Scientist: This site on UPF0102 protein J6V19_01925, from Rikenellaceae, mixes aromatic rings with charged side chains and loop backbone. A nanobody has to cover the greasy parts without stranding polar groups away from water.

The target sequence is: MFDVTSIDVGSRGEDIAMEWLREQGYYIVERNWRIGHYEIDIIAQHFDTLHFVEVKTRKLGGWQSPYDSIDSRKIAALRRGALAYRNIHHTPFEIQFDLIAIVIDDHGNYTLEYTERII

The starting nanobody is: QVQLVESGGGLVQPGGSLRLSCAASGFTFRILQQSWVRQAPGEGFEWVSSIFDDGSTADGDSAKGRFTTSRDDAKNTLYLQMSNLQPEDTGVYYCATLYRISPYLPRASWGQGTQVTVSS

Backbone model:
């Protein structure tokens, strides 16, 4: 019997992505960092690089939406967010944009695909 | 300013063992994560293992089953216990440290490295 309520698929996906990144040696700097009208799902440090990681989660067998693609407007927003982050924090680190795609089945099993440098 | 000094490298035969150390010193810093990173001759950097400020560890493929990462917080010293060393493990081993002096942003430093040579 579980004493933890079920979380939605997207929130579960972000938790999975964060733990996976830690298992790969990344240090989690921020979650759900917002600037203006856009949000960075995960900011993680790996050596001299800051990784701005977008997390996309879907249920196995569900409808795949064209929203899964990152369009040019989102790319421009991500670049502006990175500039704002650099100006606020004066970070000397390179910033890189990555994608983690997660598919979760009905039993809580999942697959994870990490794609670096999507921009 | 964090200063990092690696030691414990040397020449060993295949199957041998070494224990690497990384002593961290300086004032007014908090270590967030430390990592062992190696560079074989003519190769890029390879992540070996990390230890986080909560004491948990993460191992790269090359380290699983053979290397153990630990930390003595009282001495501010990171350790890498290596066993069953093979020629492919030859390289310079660096202590990469993520730390903060202020509450805003991490900083990173690397030591000079210590040479590990595995040769028959």
């Amino acid at each position: 019997m579980f004493d933890v309520t079920s979380i939605d698929v997207g929130s579960r996906g972000e938790d999975i992505a964060m733990e996976w990144l830690r298992e790969q040696g990344y240090y989690i700097v921020e979650r759900n960092w917002r600037i203006g009208h856009y949000e960075i799902d995960i900011i993680a440090q790996h050596f001299d690089t800051l990784h701005f990681v977008e997390v996309k989660t879907r249920k196995l067998g569900g409808w795949q939406s064209p929203y899964d693609s990152i369009d040019s407007r989102k790319i421009a927003a991500l670049r502006r967010g990175a500039l704002a982050y650099r100006n606020i924090h004066h970070t000397p680190f390179e910033i890189q944009f990555d994608l983690i795609a997660i598919v979760i089945d009905d039993h809580g099993n999942y697959t994870l695909e990490y794609t670096e440098r999507i921009i | 300013q964090v200063q990092l000094v690696e030691s414990g490298g040397g020449l060993v035969q295949p199957g041998g063992s070494l224990r690497l150390s990384c002593a961290a010193s300086g004032f007014t810093f908090r270590i967030l994560q430390q990592s062992w990173v190696r560079q074989a001759p003519g190769e890029g950097f390879e992540w070996v293992s990390s230890i986080f400020d909560d004491g948990s560890t993460a191992d790269g493929d090359s380290a699983k089953g053979r290397f153990t990462t630990s930390r003595d917080d009282a001495k501010n010293t990171l350790y890498l216990q290596m066993s069953n060393l093979q020629p492919e493990d030859t390289g310079v081993y660096y202590c990469a440290t993520l730390y903060r002096i202020s509450p805003y942003l991490p900083r990173a430093s690397w030591g000079q490295g210590t040479q590990v040579t595995v040769s028959s």

Colleague: Every structure and binding call here comes from prediction, and none from measurement. Numbering is sequential along each chain, with no antibody scheme. At the start, the binder's CDR1 and CDR2 meet the target from Arg22 to Tyr27, its framework covers target Phe47, and CDR3 reaches toward target Phe93. Each variant is compared with the incumbent, the best design so far.

Scientist: Would Y104L+A108I hurt how the binder sticks?

Colleague: No, it should help, and it becomes the incumbent. In CDR3, Ala108 touches only target Phe93, while the larger Ile also reaches target Phe47, plausibly burying more greasy surface. Binder Ser35 and Ala96 now meet that ring too. Position 104 has no steady contact either way, but the mutations come together, so neither gets sole credit.

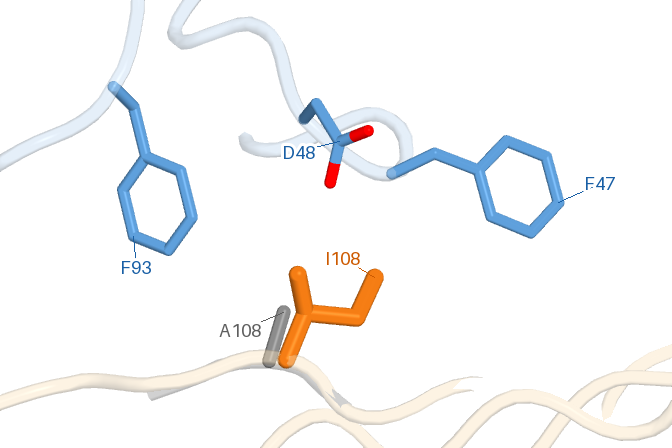
A108I beside target Phe47, Asp48 and Phe93, with the old side chain gray, the new one orange and the target's residues blue. Throughout, dashed lines are the polar contacts of just the one model drawn; the text goes by what most predictions agree on, which may be fewer bonds.

Scientist: Give a verdict on F29Y+F52Y: tighter, looser or the same?

Colleague: About the same in the prediction, so the incumbent stays. Binder position 29 remains off the interface. In CDR2, Tyr52 adds hydrogen bonds to the backbone of target Arg22 and Tyr26 but loses contact with Gly25. The new bonds may only repay the cost of taking a hydroxyl out of water.

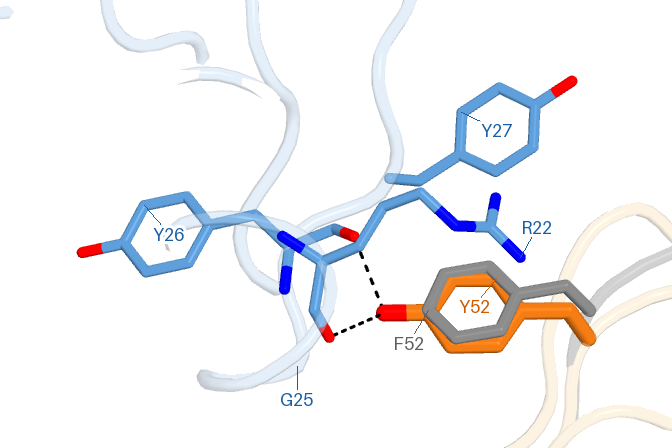
F52Y with target Arg22, Gly25, Tyr26 and Tyr27.

Scientist: Does S35T+S50N+L98F+L104N strengthen binding?

Colleague: No, predicted binding gets much weaker. Binder Asn50 gains a hydrogen bond to the target's Gly25 backbone, Phe98 adds target Phe93, and Asn104 grazes target His89. However, binder positions 35 and 96 both lose target Phe47, which may matter more.

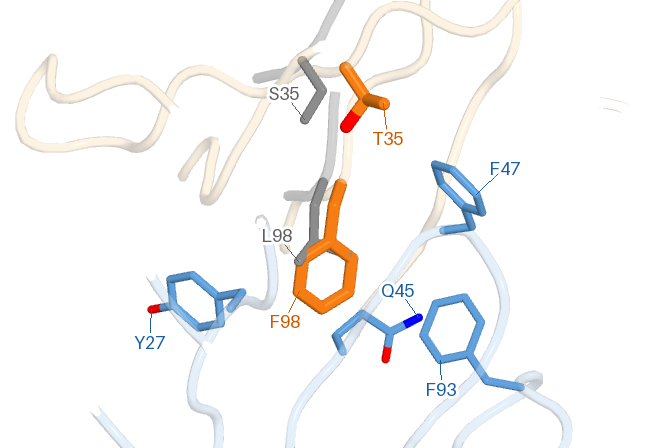
L98F and S35T with target Tyr27, Gln45, Phe47 and Phe93.

Scientist: Classify Q33S+P106V as affinity-enhancing, affinity-reducing or neutral.

Colleague: Strongly affinity-reducing, as modelled. In CDR1, Gln33 hydrogen-bonds to the target's Gly25 backbone, and Ser is apparently too short to do so. Binder Val106 only brushes target Phe93, where Pro rests against it. The pose shifts, and binder Ser35 and Ala96 leave target Phe47.

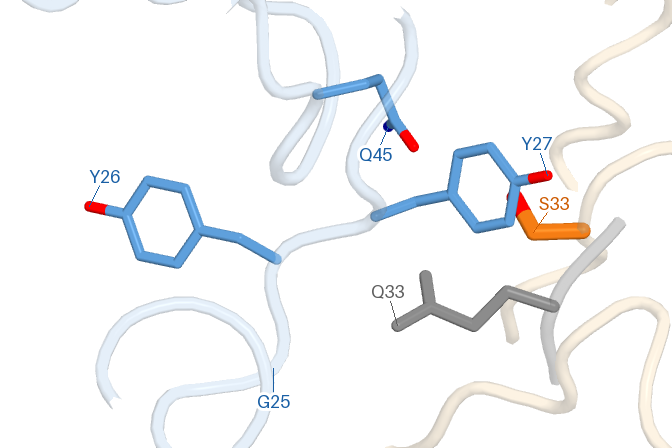
Q33S with target Gly25, Tyr26, Tyr27 and Gln45.

Scientist: Is S35D+A58N bad news for binding?

Colleague: Yes, very bad news in the prediction, which finds no reliable way to dock it. In the incumbent, Ser35 lies against target Phe47 and Ala58 against target Glu23. Burying a carboxylate beside a phenyl ring is probably costly, though the larger Asn may also crowd its spot.

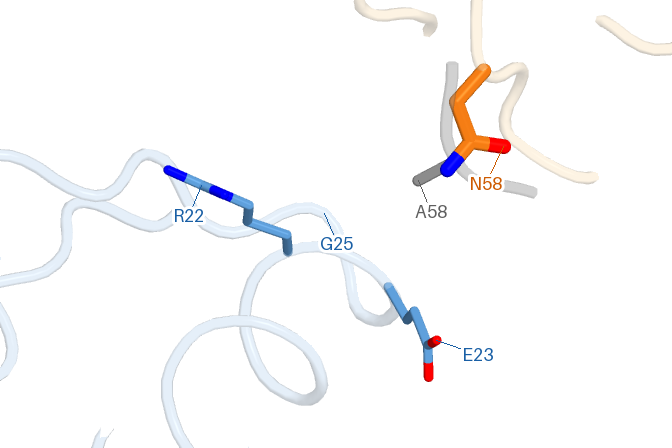
A58N with target Arg22, Glu23 and Gly25.

Scientist: Would Q33M+L104Y+R107K+I108P hurt?

Colleague: Yes, it is predicted to hurt badly. Binder Met33 keeps target Tyr27 but lacks the amide that bonds to Gly25, and Pro108 gives up target Phe47. Binder Phe52 also loses target Gly25 and Tyr26. Positions 104 and 107 contribute little contact before or after.

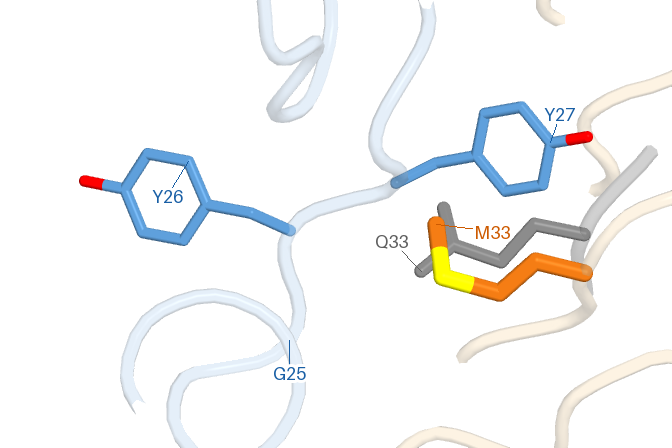
Q33M with target Gly25, Tyr26 and Tyr27.

Scientist: And L98S+I108N: tighter, looser or the same?

Colleague: Far looser by prediction, with no convincing complex. Binder Leu98 covers target Tyr27 and Gln45, and Ile108 covers target Phe47 and Phe93. Short polar replacements would likely leave those rings poorly covered.

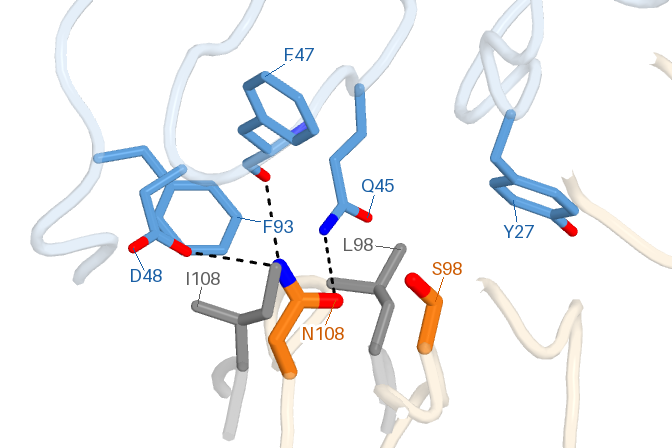
I108N and L98S with target Tyr27, Gln45, Phe47, Asp48 and Phe93.

Scientist: Does F52L+D54E+D59E+L98F strengthen binding?

Colleague: No, expected binding is much weaker, and the placement becomes uncertain. The variant removes the binder's ring at 52, which spans target Arg22, Gly25, Tyr26 and Tyr27, and lengthens the acid at 54 that pairs with Arg22. It also alters a marginal contact at 59 and enlarges Leu98. The blame cannot be divided.

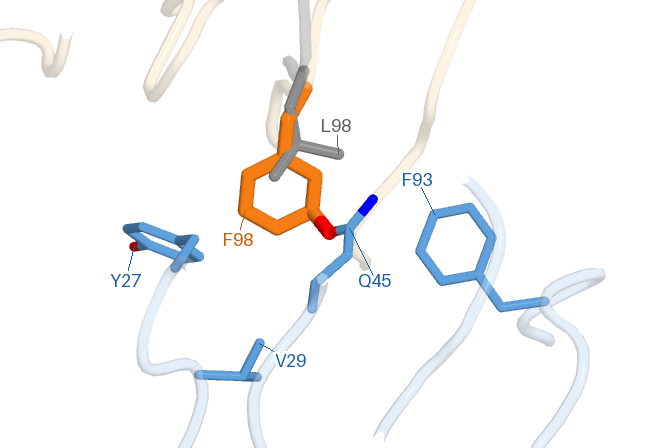
L98F with target Tyr27, Val29, Gln45 and Phe93.

Scientist: How would you classify L32N+D54E+L104V+P106A?

Colleague: Predicted to be sharply affinity-reducing. Binder Glu54 keeps the salt bridge, Asn32 hydrogen-bonds to target Tyr27, and Val104 reaches target Tyr85 and His89. Against that, Ala106 only skims target Phe93, binder Ser35 loses target Phe47, and binder Phe52 loses target Gly25 and Tyr26. New hydrogen bonds seem not to compensate for a poorer fit.

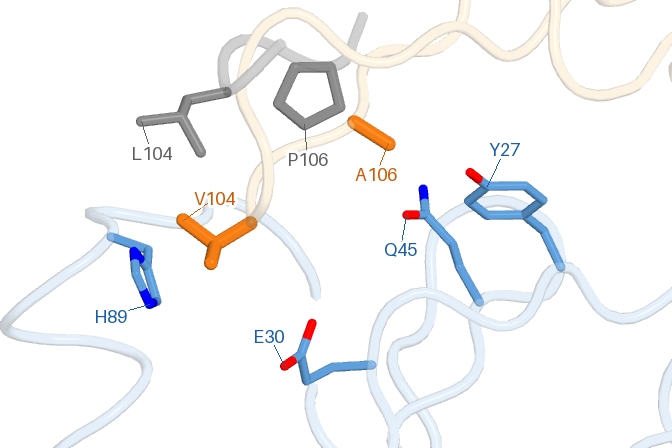
L104V and P106A with target Tyr27, Glu30, Gln45 and His89, the old binder laid onto the new pose.

Scientist: Is L32I+Q33Y+D54W+A96F bad news?

Colleague: Yes, predicted binding falls. Binder Ile32 and Phe96 keep their partners, while Tyr33 trades the target's Gly25 backbone for that of Phe47. Trp54 lies against target Tyr27 and cannot form the salt bridge. Binder Phe52 and Ser56 also let go of target Arg22, a plausible source of the decline.

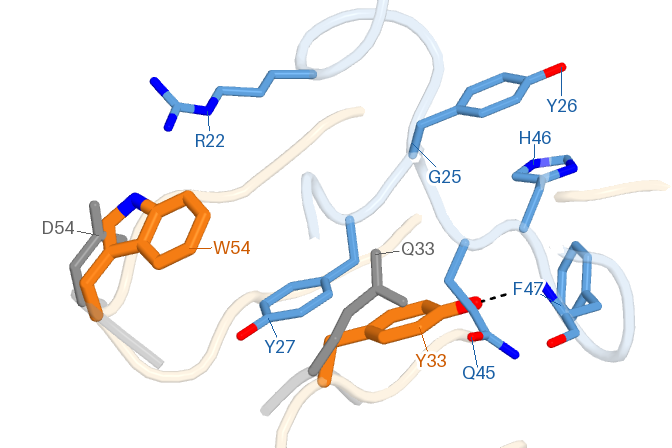
Q33Y and D54W with target Arg22, Gly25, Tyr27 and Phe47.

Scientist: Would F52Y+I101V+P106L+I108R hurt?

Colleague: No, it should help, and all of these mutations enter the new incumbent. Binder Arg108 still covers target Phe47 and Phe93, and adds hydrogen bonds to Gln45 and the Phe47 backbone. Its long stem and polar tip seem suited to that mixed patch. Binder Leu106 trades target Phe93 for Val29, Tyr52 bonds to the target's Arg22 and Tyr26 backbone, and Val101 makes no steady contact. Binder Phe45 meets target Phe47 as Ser35 and Ala96 leave it. The earlier neutral variant with F52Y hints that CDR3 supplies the gain, without isolating it.

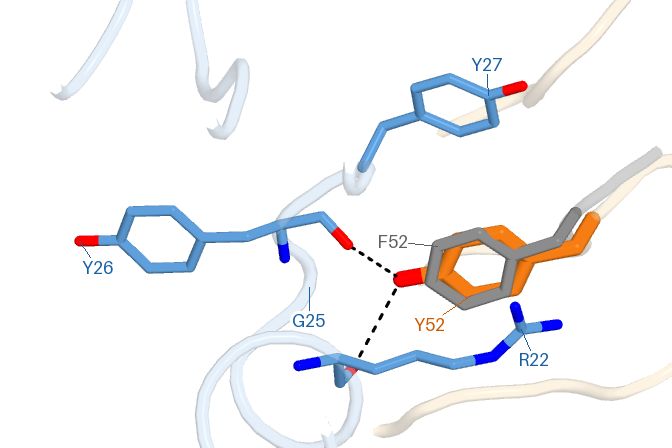
F52Y with target Arg22, Gly25, Tyr26 and Tyr27.

Scientist: Your verdict on Y52L+L106W?

Colleague: Much looser, as computed, with no trustworthy docking. Leu cannot supply binder Tyr52's ring or hydroxyl, and Trp may be too bulky where Leu106 meets target Val29.

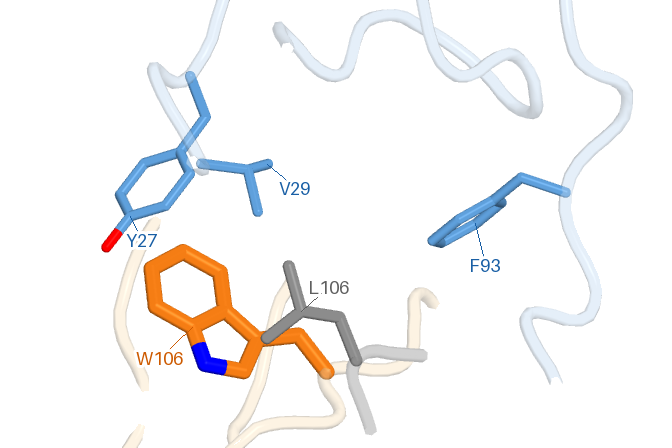
L106W with target Tyr27, Val29 and Phe93, the variant laid onto the earlier design's pose.

Scientist: Does Y52R+L105F+L106I+R108Y strengthen binding?

Colleague: No, it is modelled as far weaker. Binder Ile106 keeps target Val29, but Arg52 leaves target Arg22 for Gly25 and Phe47, and Phe105 has no steady partner. Tyr108 abandons target Gln45, Phe47 and Phe93 for Thr91. Binder Trp110 also loses target Asp48, so the fit seems disturbed in several places.

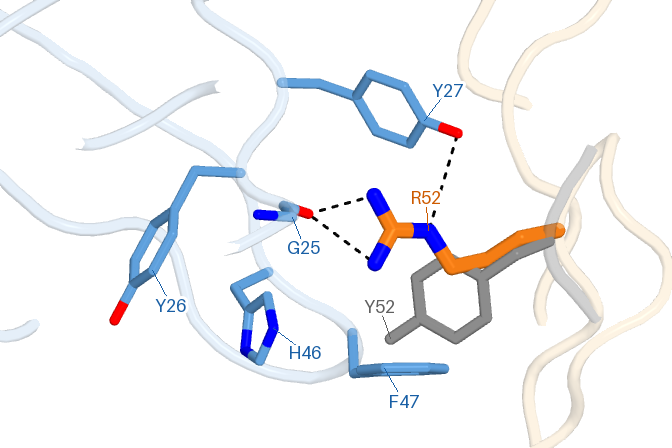
Y52R with target Gly25, Tyr26, Tyr27, His46 and Phe47, the old binder laid onto the new pose.

Scientist: Which class does L106G+R108L fall into?

Colleague: Strongly affinity-reducing, by prediction. Binder Leu108 touches the same target rings but cannot make Arg's hydrogen bonds. Gly106 loses target Val29 and may make the loop floppier. Binder Phe45 and Leu98 also lose target Phe47 and Phe93, respectively.

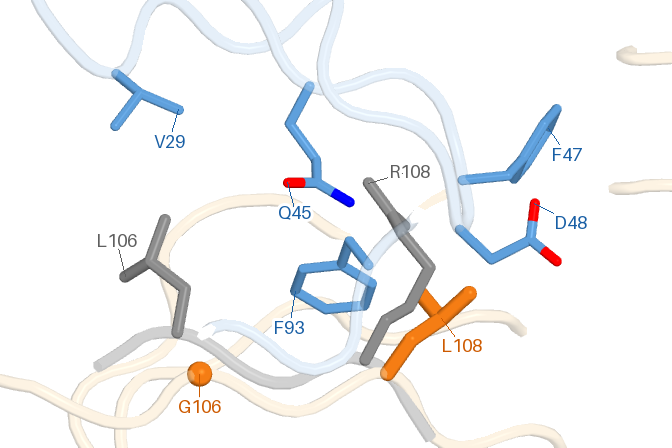
R108L and L106G with target Val29, Gln45, Phe47, Asp48 and Phe93.

Scientist: Is Q33M+R108F bad news?

Colleague: Yes, binding is expected to weaken. Binder Met33 still meets target Tyr27, and Phe108 meets target Phe47, Asp48 and Phe93, but both positions lose their hydrogen bonds. Binder Phe45 and Trp110 come away from target Phe47 as well. Greasy contact alone appears to be a poor substitute.

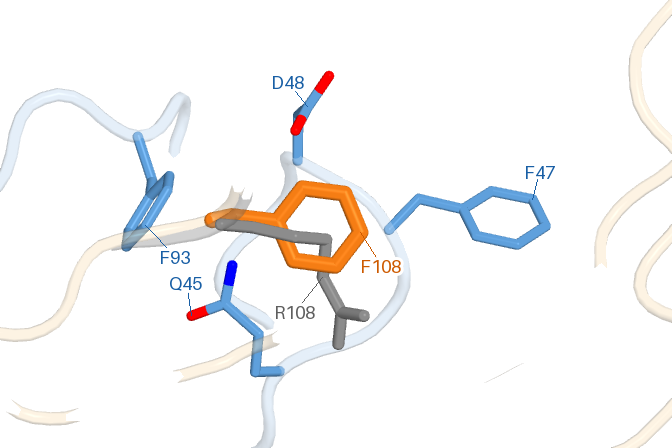
R108F with target Gln45, Phe47, Asp48 and Phe93.

Scientist: Would Q33P+S50Q+Y52L+L104A hurt?

Colleague: Yes, severely, and the predicted complex is no longer dependable. Binder Gln33 and Tyr52 lose the groups that bond to target backbone, while Gln50 adds bulk near target Gly25. Ala also shortens Leu104, which in this incumbent rests against target His89. Any of these could contribute.

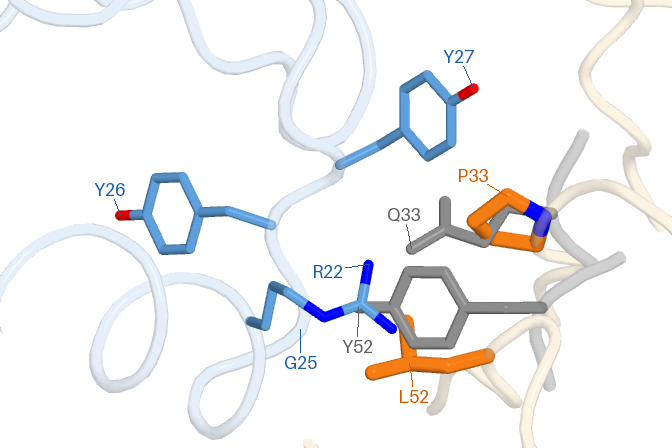
Y52L and Q33P with target Arg22, Gly25, Tyr26 and Tyr27.

Scientist: Tighter, looser or the same for L32F+S56P+A58Q+D59S?

Colleague: Far looser in the prediction, with no settled binding mode. Pro removes the hydroxyl of binder Ser56, a residue that bonds to target Arg22. Larger residues at 32 and 58 may crowd target Tyr27 and Glu23, whereas binder Asp59 has little contact to lose.

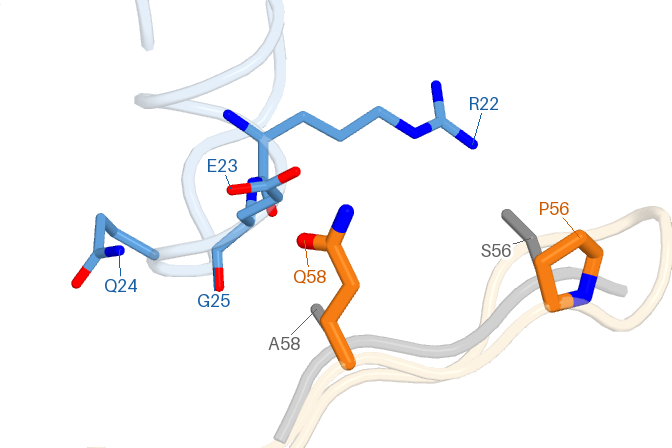
A58Q and S56P with target Arg22, Glu23, Gln24 and Gly25, the variant laid onto the earlier design's pose.

Scientist: Does S50N+L104I strengthen binding?

Colleague: No, predicted binding drops steeply, and the docking is unreliable. Binder Ser50 just grazes target Gly25, and every variant enlarging it fares poorly, so space may be tight. Branching near the backbone in Ile104 might also disturb that residue's backbone hydrogen bond to target His89.

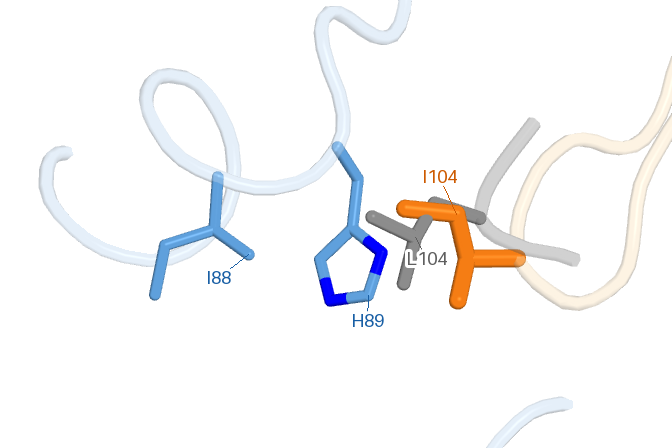
L104I with target Ile88 and His89.

Scientist: How does L98I+L105M classify?

Colleague: Strongly affinity-reducing, as predicted. Binder Ile98 keeps target Tyr27 and Gln45 but loses Phe93, and binder Arg108 loses its bond to Gln45. Met105 settles against target His90, which Leu only brushes. Even a leucine isomer may have the wrong shape here, though M105's share of the loss is unknown.

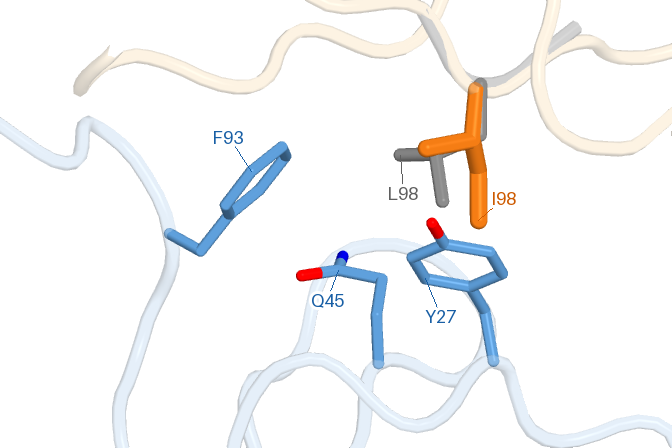
L98I with target Tyr27, Gln45 and Phe93.

Scientist: Which design comes out best overall?

Colleague: The one carrying F52Y+I101V+Y104L+P106L+A108R relative to the start. It is predicted to bind far better than the starting nanobody, with a confidently modelled interface.

Its sequence is: QVQLVESGGGLVQPGGSLRLSCAASGFTFRILQQSWVRQAPGEGFEWVSSIYDDGSTADGDSAKGRFTTSRDDAKNTLYLQMSNLQPEDTGVYYCATLYRVSPLLLRRSWGQGTQVTVSS

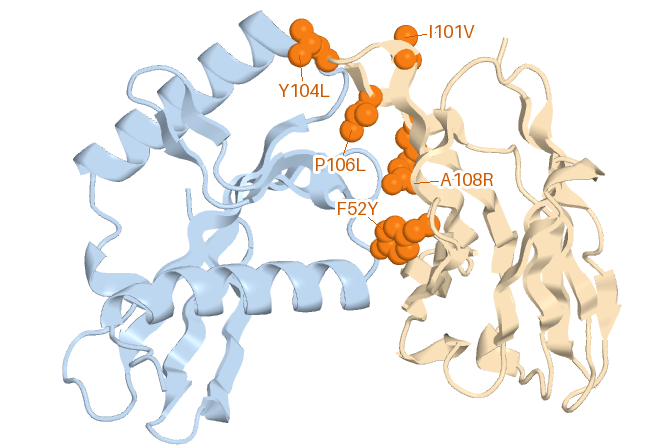
The whole final complex, with the target pale blue, the binder pale orange and side chains that differ from the start as orange spheres.

Scientist: So what does this target want from a binder?

Colleague: The predictions favor covering its aromatic rings while satisfying the polar groups beside them. Target Tyr27 takes binder Leu32 and Leu98, and target Phe47 takes the framework's Val37, Phe45, Trp47 and Trp110. At binder 108, Arg is favored, covering target Phe47 and Phe93 while bonding to Gln45 and backbone. Leucines at 104 and 106 meet target His89 and Val29.

On the other side, the predictions favor binder Gln33 for the target's Gly25 backbone, Tyr or Phe at 52, and Asp54 and Ser56 for target Arg22. They disfavor enlarging binder positions 35, 50 and 58, replacing Leu98, removing the ring at 52, or trading Gln33 and Arg108 for purely greasy side chains. Since the mutations come in groups, each preference is an inference.